Mutating a minibinder against a fasciclin-repeat protein

The starting design is a helical minibinder of 65 residues, modelled against an uncharacterized Acetobacteraceae surface protein containing fasciclin (FAS1) repeats, or possibly one domain of it.

Starting design: ESPEEKFDRIIAKLVAMIQEGHPKADEAMKLFIEATKAHDEMPPDDVEKMAELVAKLDAAYKKMQ

Target: MRFPSLSMLAAAGLLLGAGAARAQDCMAVMAGDSRLSSFVDALNRTGQAELLHGAGPFTVLAPDNGAIDRVPVNIRNDLMGSQPGADIDPVRGPAVVNAQMIDGRHFAREVEGRNRVTVRTRNGNMLVIERGADGQYTLTPERGGFGAGGIRQVEPAHVVQADIPCSNGVVHIVDRVLVR

Folding the sequences together gives this model.
Amino acid sequence: MRFPSLSMLAAAGLLLGAGAARAQDCMAVMAGDSRLSSFVDALNRTGQAELLHGAGPFTVLAPDNGAIDRVPVNIRNDLMGSQPGADIDPVRGPAVVNAQMIDGRHFAREVEGRNRVTVRTRNGNMLVIERGADGQYTLTPERGGFGAGGIRQVEPAHVVQADIPCSNGVVHIVDRVLVR
Amino acid sequence: ESPEEKFDRIIAKLVAMIQEGHPKADEAMKLFIEATKAHDEMPPDDVEKMAELVAKLDAAYKKMQ
């Protein structure tokens, strides 16, 4: 008569306690993930958190804390403020956040059959989603189109974890903030 | 219990299965994608279509158990 120890039950209990008994919207899903604490703070500071409690559906390309730490200081200030308690620019802050958001549920597995998909973010930018030969997903801004200076060289964002379900959408964790 | 409330309840169960890594997480993900896509394409406030969707979802969920 050999059963898993009490420690297995305790671990499961802790996870269930954090997971909630009801469908969690994308805001709640992200708030429960410690990798996304900086982005959750940015959503609150820019006033975009209320949007993510809405009906959606939407897709969130959520940059992890490392991604937030690596952005240029001007982008970080747009997301977080230049110092504690500093005001967020009411145009640039939401614009950066909306560059991480796509209307509709866009699952990463949609790309499998085509290797390449283009989507429009809420700030109007076009992103190219590609699946590499190694099975990893990358996102890059679509080059060309409008804007001053044309294309600039940017490293692609990699999807750290795809297809995290929410009641009102889907979250993909990415390793870079998607700007422009 | 309204059809919307039942939909949300079943979606929550699917989401929990996926997040926990349940042995049937892949099946739960497929059902979650299918059900939410059908919901997203539905005209708002169509009570009859919503009831049909929920009935199909419930049946599929029970077969998964």

The binder meets the target with two helices. On the first, A12 rests against target R22 and A23, while V15 and I18 lie against target P165. On the second, M29 touches target D163, F32 sits against target F107 and P165, and I33 reaches target F107 and R109. Farther along, T36 leans on target R105, which also forms a salt bridge with binder D40.

Every structure and effect on binding described here is a computed estimate, not a measurement. Each mutant is made from the best design so far and compared with it.

The I11S mutant's engagement with the target is predicted to remain steady. Binder I11, on the first helix, only grazes target S167, and the small, polar serine makes no lasting contact. The binder shifts: A12 leaves target A23, M29 reaches target P165, and Q19 gains a hydrogen bond to the backbone of target Q24. These changes may offset one another, and the mutation is not kept.

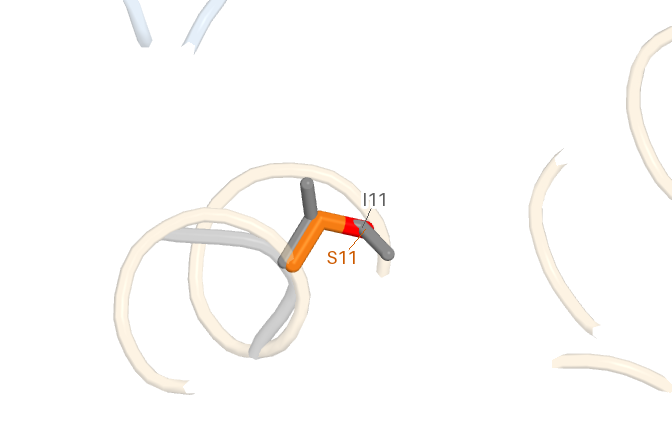
I11S, with the old binder laid onto the new pose and no target residue near enough to draw; close-ups show old side chains in gray, new ones in orange and target residues in blue. Each close-up shows one of several predicted models, with close polar atoms joined by dashes; some don't hold up in repeat predictions, and the text doesn't count them.

Introducing Q19N/F32D/D40Y into the binder sharply lowers its predicted affinity. Binder Q19 had only brushed target Q24, V29 and P165, but the other mutations swap the ring against target F107 and P165 for a charge and remove the salt bridge to target R105. The mutant cannot be placed reliably and is dropped. Either loss could be costly, but this combination cannot separate the three mutations.

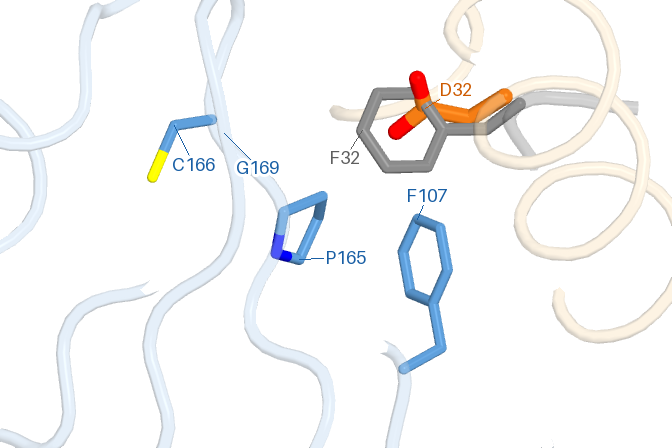
F32D, with the mutant laid onto the earlier pose beside target F107, P165, C166 and G169.

A12V is worth a look because it adds bulk without moving predicted binding. Where alanine rested against target R22 and A23, valine only skims A23 and S167. Binder V15 gains contact with target S167, and Q19 bonds to the backbone of target Q24. The rearrangement brings no net benefit, so alanine stays.

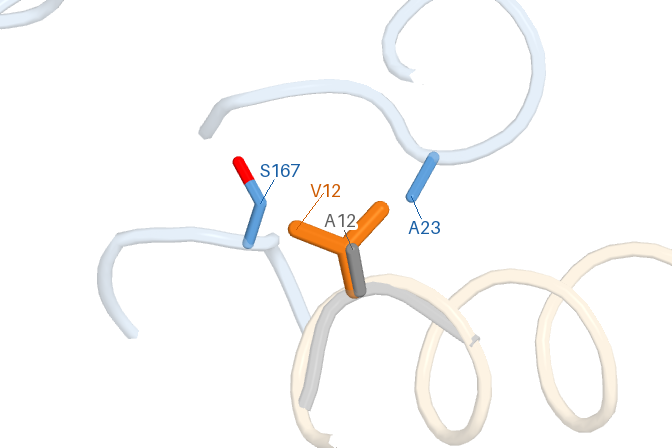
A12V near target A23 and S167, with the old binder laid onto the new pose.

The T36V mutant's hold on the target is expected to stay about the same. Valine resembles threonine in shape, with a methyl in place of the hydroxyl. It preserves the contact with target R105 and adds one with target F107. The hydroxyl therefore seems dispensable, but the extra nonpolar contact earns nothing clear, and T36 is retained.

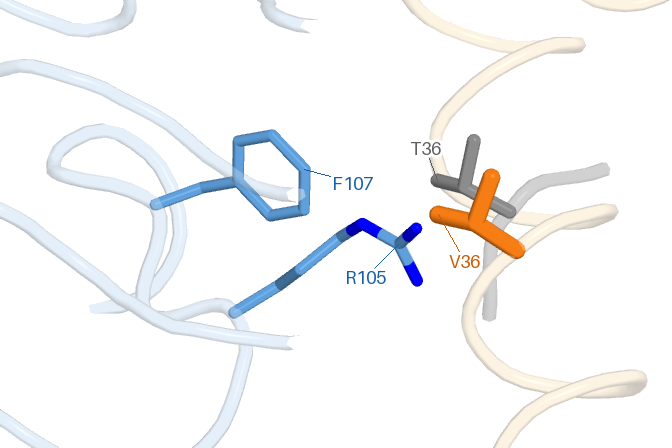
T36V beside target R105 and F107.

Introducing I33M keeps the binder's predicted affinity where it was. The flexible methionine lies against target F107 and R109, just as the branched isoleucine does. One nonpolar chain apparently serves as well as the other here, and the mutation is not carried forward.

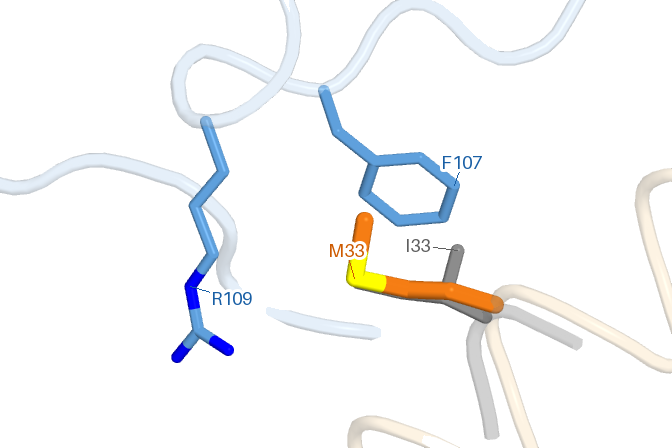
I33M beside target F107 and R109.

A12I is of interest because it leaves modelled binding essentially unchanged. Isoleucine gives up alanine's contact with target R22 and only brushes A23. Binder A16 now rests on target A23, and Q19 meets target Q24 and bonds to its backbone. As with valine, a larger hydrophobic side chain seems to offer no advantage, and the starting design remains the best so far.

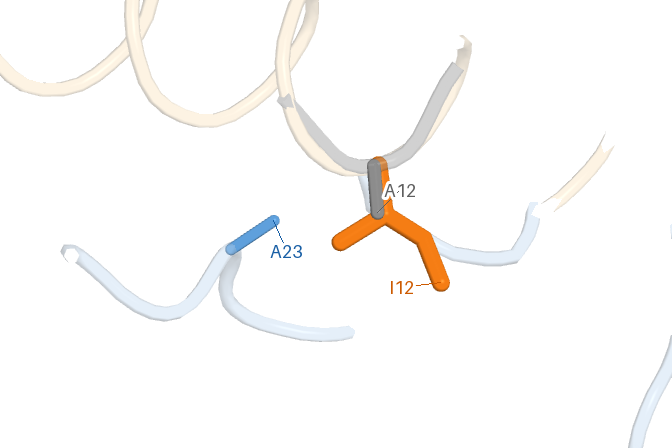
A12I near target A23, with the old binder laid onto the new pose.

The F32W mutant's engagement with the target is predicted to fade. Phenylalanine fits against target F107 and P165, whereas with tryptophan the binder has no dependable placement. Both are aromatic, so the larger double ring may simply be a poor fit for this spot. F32 stays.

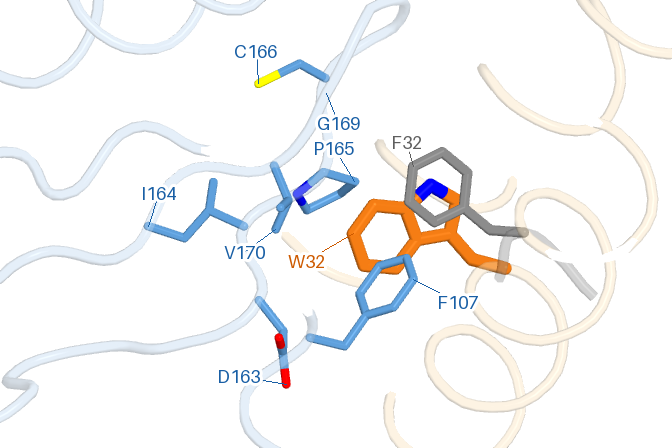
F32W among target F107, D163, I164, P165, C166, G169 and V170.

Introducing A12Q greatly raises the binder's predicted affinity. Glutamine only grazes target A23, where alanine lay against both R22 and A23. Binder A16 gains contact with target A23, and Q19 bonds to the backbone of target Q24. Both also happened with A12I, to no benefit, so the contacts do not explain the gain. A long polar side chain may suit this edge of the interface better than a nonpolar one. This mutant becomes the best design so far.

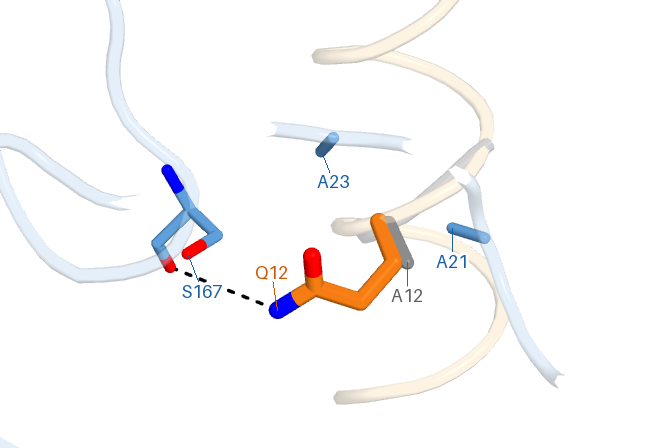
A12Q near target A21, A23 and S167, with the old binder laid onto the new pose.

I33Y deserves a look because it improves predicted binding. Tyrosine keeps isoleucine's contacts with target F107 and R109 and extends to E110, although binder M29 loses touch with target D163. A broad ring tipped with a hydroxyl plausibly suits this mix of aromatic and charged neighbors better than isoleucine or methionine does. I33Y is carried forward alongside A12Q.

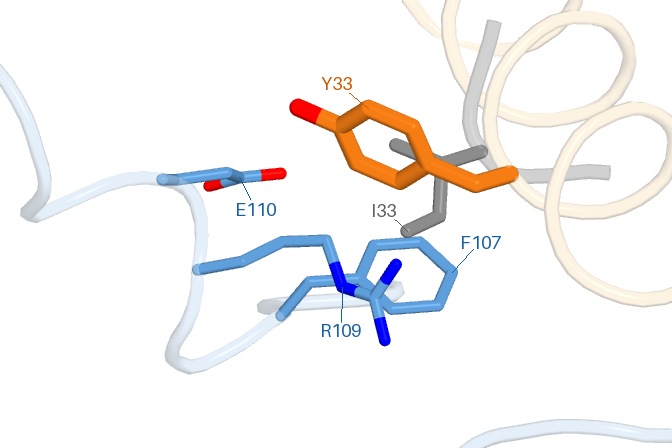
I33Y beside target F107, R109 and E110.

The D8N mutant's engagement with the target is expected to hold steady. Neither aspartate nor asparagine makes a lasting target contact from this early position on the first helix, although binder Q12 settles more closely against target A23. The charge appears to matter little here, and the mutation is left out.

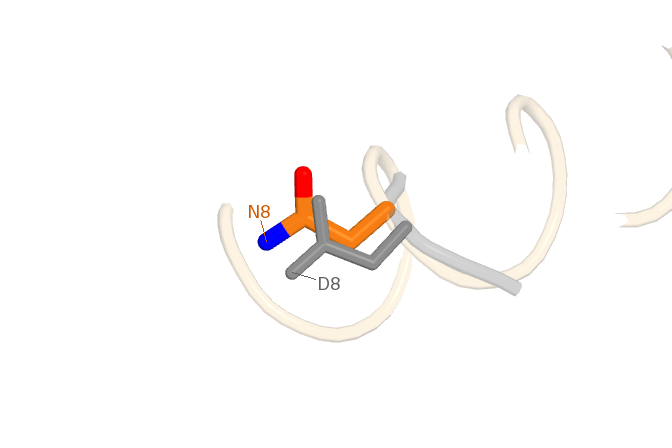
D8N, with no target residue close enough to be drawn.

Introducing Q12N/V15A/Q19A lowers predicted affinity steeply. All three mutations shorten side chains on the first helix. Binder Q12 had skimmed target A23, V15 had lain against target A23, P165 and C166, and Q19 had touched target A23 and Q24 while bonding to the backbones of Q24 and P165. The mutant finds no reliable position and is discarded. The helix probably loses too much contact, though no single mutation can be blamed.

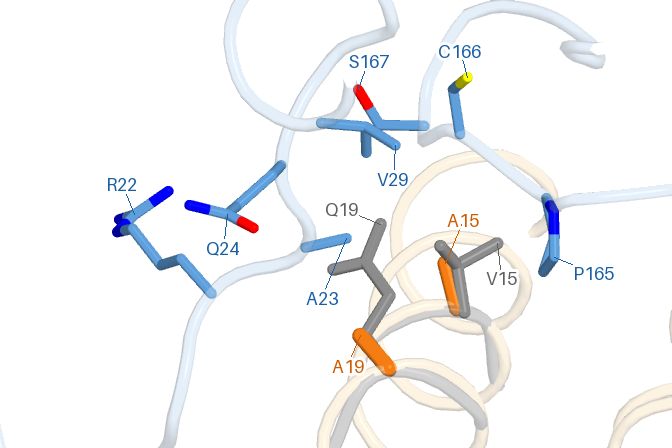
Q19A and V15A, with the mutant laid onto the earlier pose near target A23, Q24, P165 and C166.

V15I/I18F/M29N merits attention because it strengthens modelled binding. Binder I15 keeps valine's contacts with target P165 and C166, trading A23 for Q24 and S167. F18 reaches target I164 as well as P165. On the second helix, M29, which by now lay against target F107 and R109, gives way to an asparagine that donates a hydrogen bond to the backbone of target D163.

The binder also shifts. Q12 now rests against target Q24 and bonds to it through its own backbone, and F32 reaches target C166. Binder A16 and Q19 leave target A23, and Q19 loses its bond to target Q24. Fuller coverage of the target strand from I164 to C166, with a polar anchor beside it, is a plausible explanation, but the credit belongs to the set. All three mutations join the best design so far.

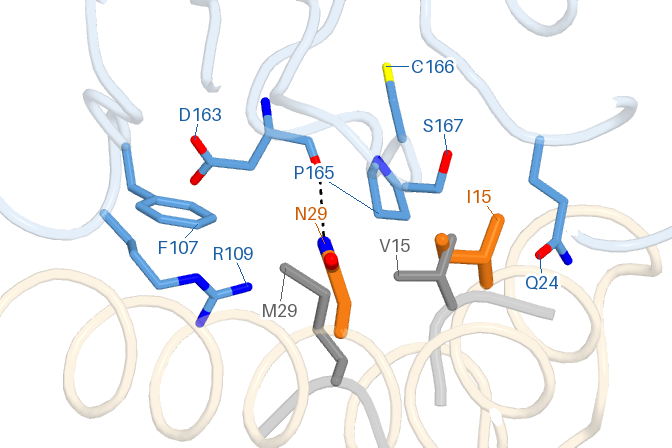
V15I and M29N among target Q24, F107, R109, D163, P165, C166 and S167.

The A16D/N29A/D40N mutant's engagement with the target is predicted to fall away sharply. Binder A16, which only brushed target Q24, acquires a charge. Alanine at 29 cannot make the side-chain hydrogen bond to target D163, and neutral asparagine at 40 cannot form a salt bridge with target R105. No trustworthy arrangement emerges, perhaps because both polar anchors go at once, and the set is rejected.

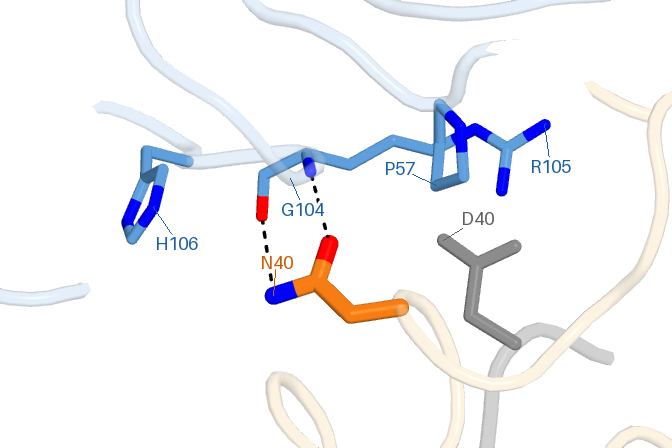
D40N near target P57, G104, R105 and H106.

Introducing Y33D greatly lowers the binder's predicted affinity and leaves its placement uncertain. Tyrosine spanned target F107, R109 and E110. Aspartate might seem a partner for the arginine, but it is short, offers little surface to F107 and could be repelled by E110. Since isoleucine and methionine were tolerated earlier, the position appears to need a sizable, largely nonpolar side chain. Y33 stays.

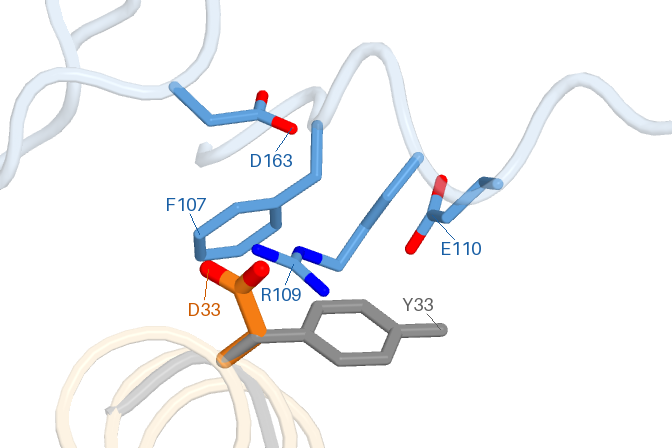
Y33D, with the mutant laid onto the earlier pose beside target F107, R109, E110 and D163.

D40Y is worth examining because it severely impairs predicted binding, this time as a lone mutation. The salt bridge from binder D40 to target R105 is no longer possible, and the model cannot settle on a position for the binder. The lost charge pairing is a likely cause, though the bulky ring may also interfere. Aspartate is retained.

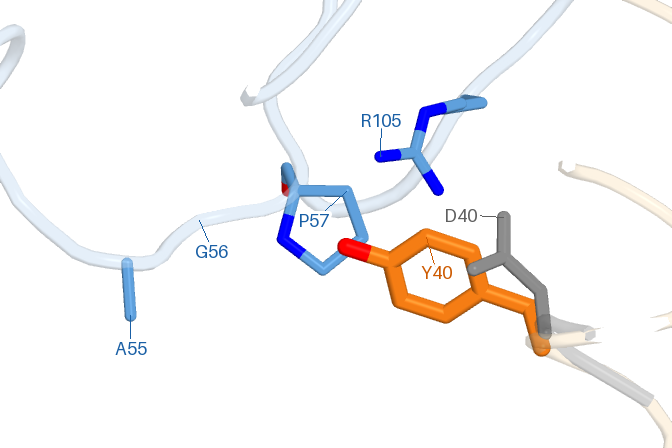
D40Y, with the mutant laid onto the earlier pose near target A55, G56, P57 and R105.

The F18L/N29L/Y33K mutant's hold on the target is expected to weaken drastically. It removes the ring against target I164 and P165, the amide bonded to target D163, and the ring across target F107, R109 and E110. Lysine could pair with E110, but would also bring a positive charge near R109. With no reliable placement and three changes together, the cause stays unresolved, and none is kept.

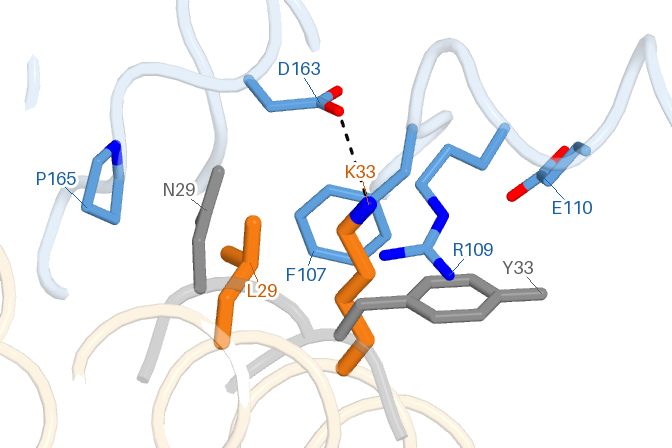
Y33K and N29L near target F107, R109, E110, D163 and P165.

Introducing F32Y sharply lowers predicted affinity. Binder F32 is nestled against target F107, P165 and C166, and adding just a hydroxyl leaves the binder without a dependable fit. Taken with F32W, this suggests a snug, nonpolar site with little room for extra bulk or a polar group. Phenylalanine stays.

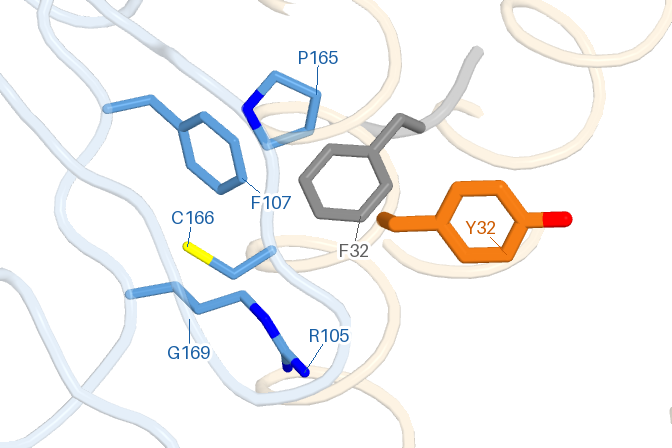
F32Y, with the mutant laid onto the earlier pose among target R105, F107, P165, C166 and G169.

The best design overall carries A12Q/V15I/I18F/M29N/I33Y. Its interface is modelled with confidence, and it is predicted to bind far better than the starting design.

Final design: ESPEEKFDRIIQKLIAMFQEGHPKADEANKLFYEATKAHDEMPPDDVEKMAELVAKLDAAYKKMQ

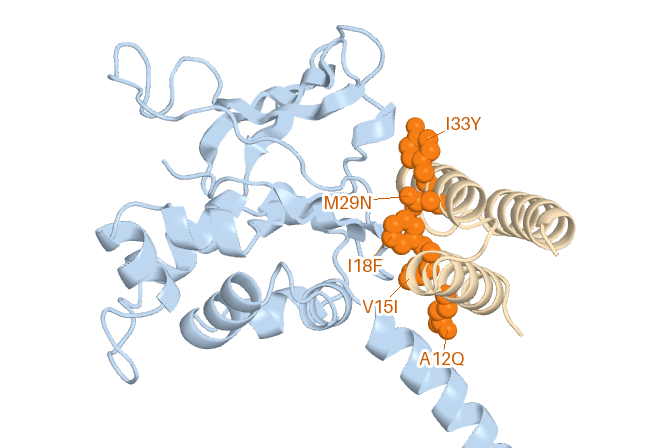
The whole final complex, with the target in pale blue, the binder in pale orange and side chains that differ from the start as orange spheres.

For this target, the predictions favor a nonpolar center over target F107 and the strand around P165. Binder position 32 does best with phenylalanine, and neither tyrosine nor tryptophan substitutes. Isoleucine at 15 and phenylalanine at 18 cover the strand, while asparagine at 29 bonds to the backbone of target D163, although these three are supported only as a group. Position 33 favors tyrosine across target F107, R109 and E110, with aliphatic chains a step behind.

Around that center, the predictions favor polar side chains: glutamine at binder position 12 beside target Q24, and aspartate at 40 opposite target R105. Binder K37 also forms a salt bridge with target E110 in the final model, but its contribution is untested. Positions 8, 11 and 36 tolerate the substitutions tried. The changes to avoid are enlarging F32, putting aspartate at 33, replacing D40 with tyrosine, and removing several of the interface's contacts at once.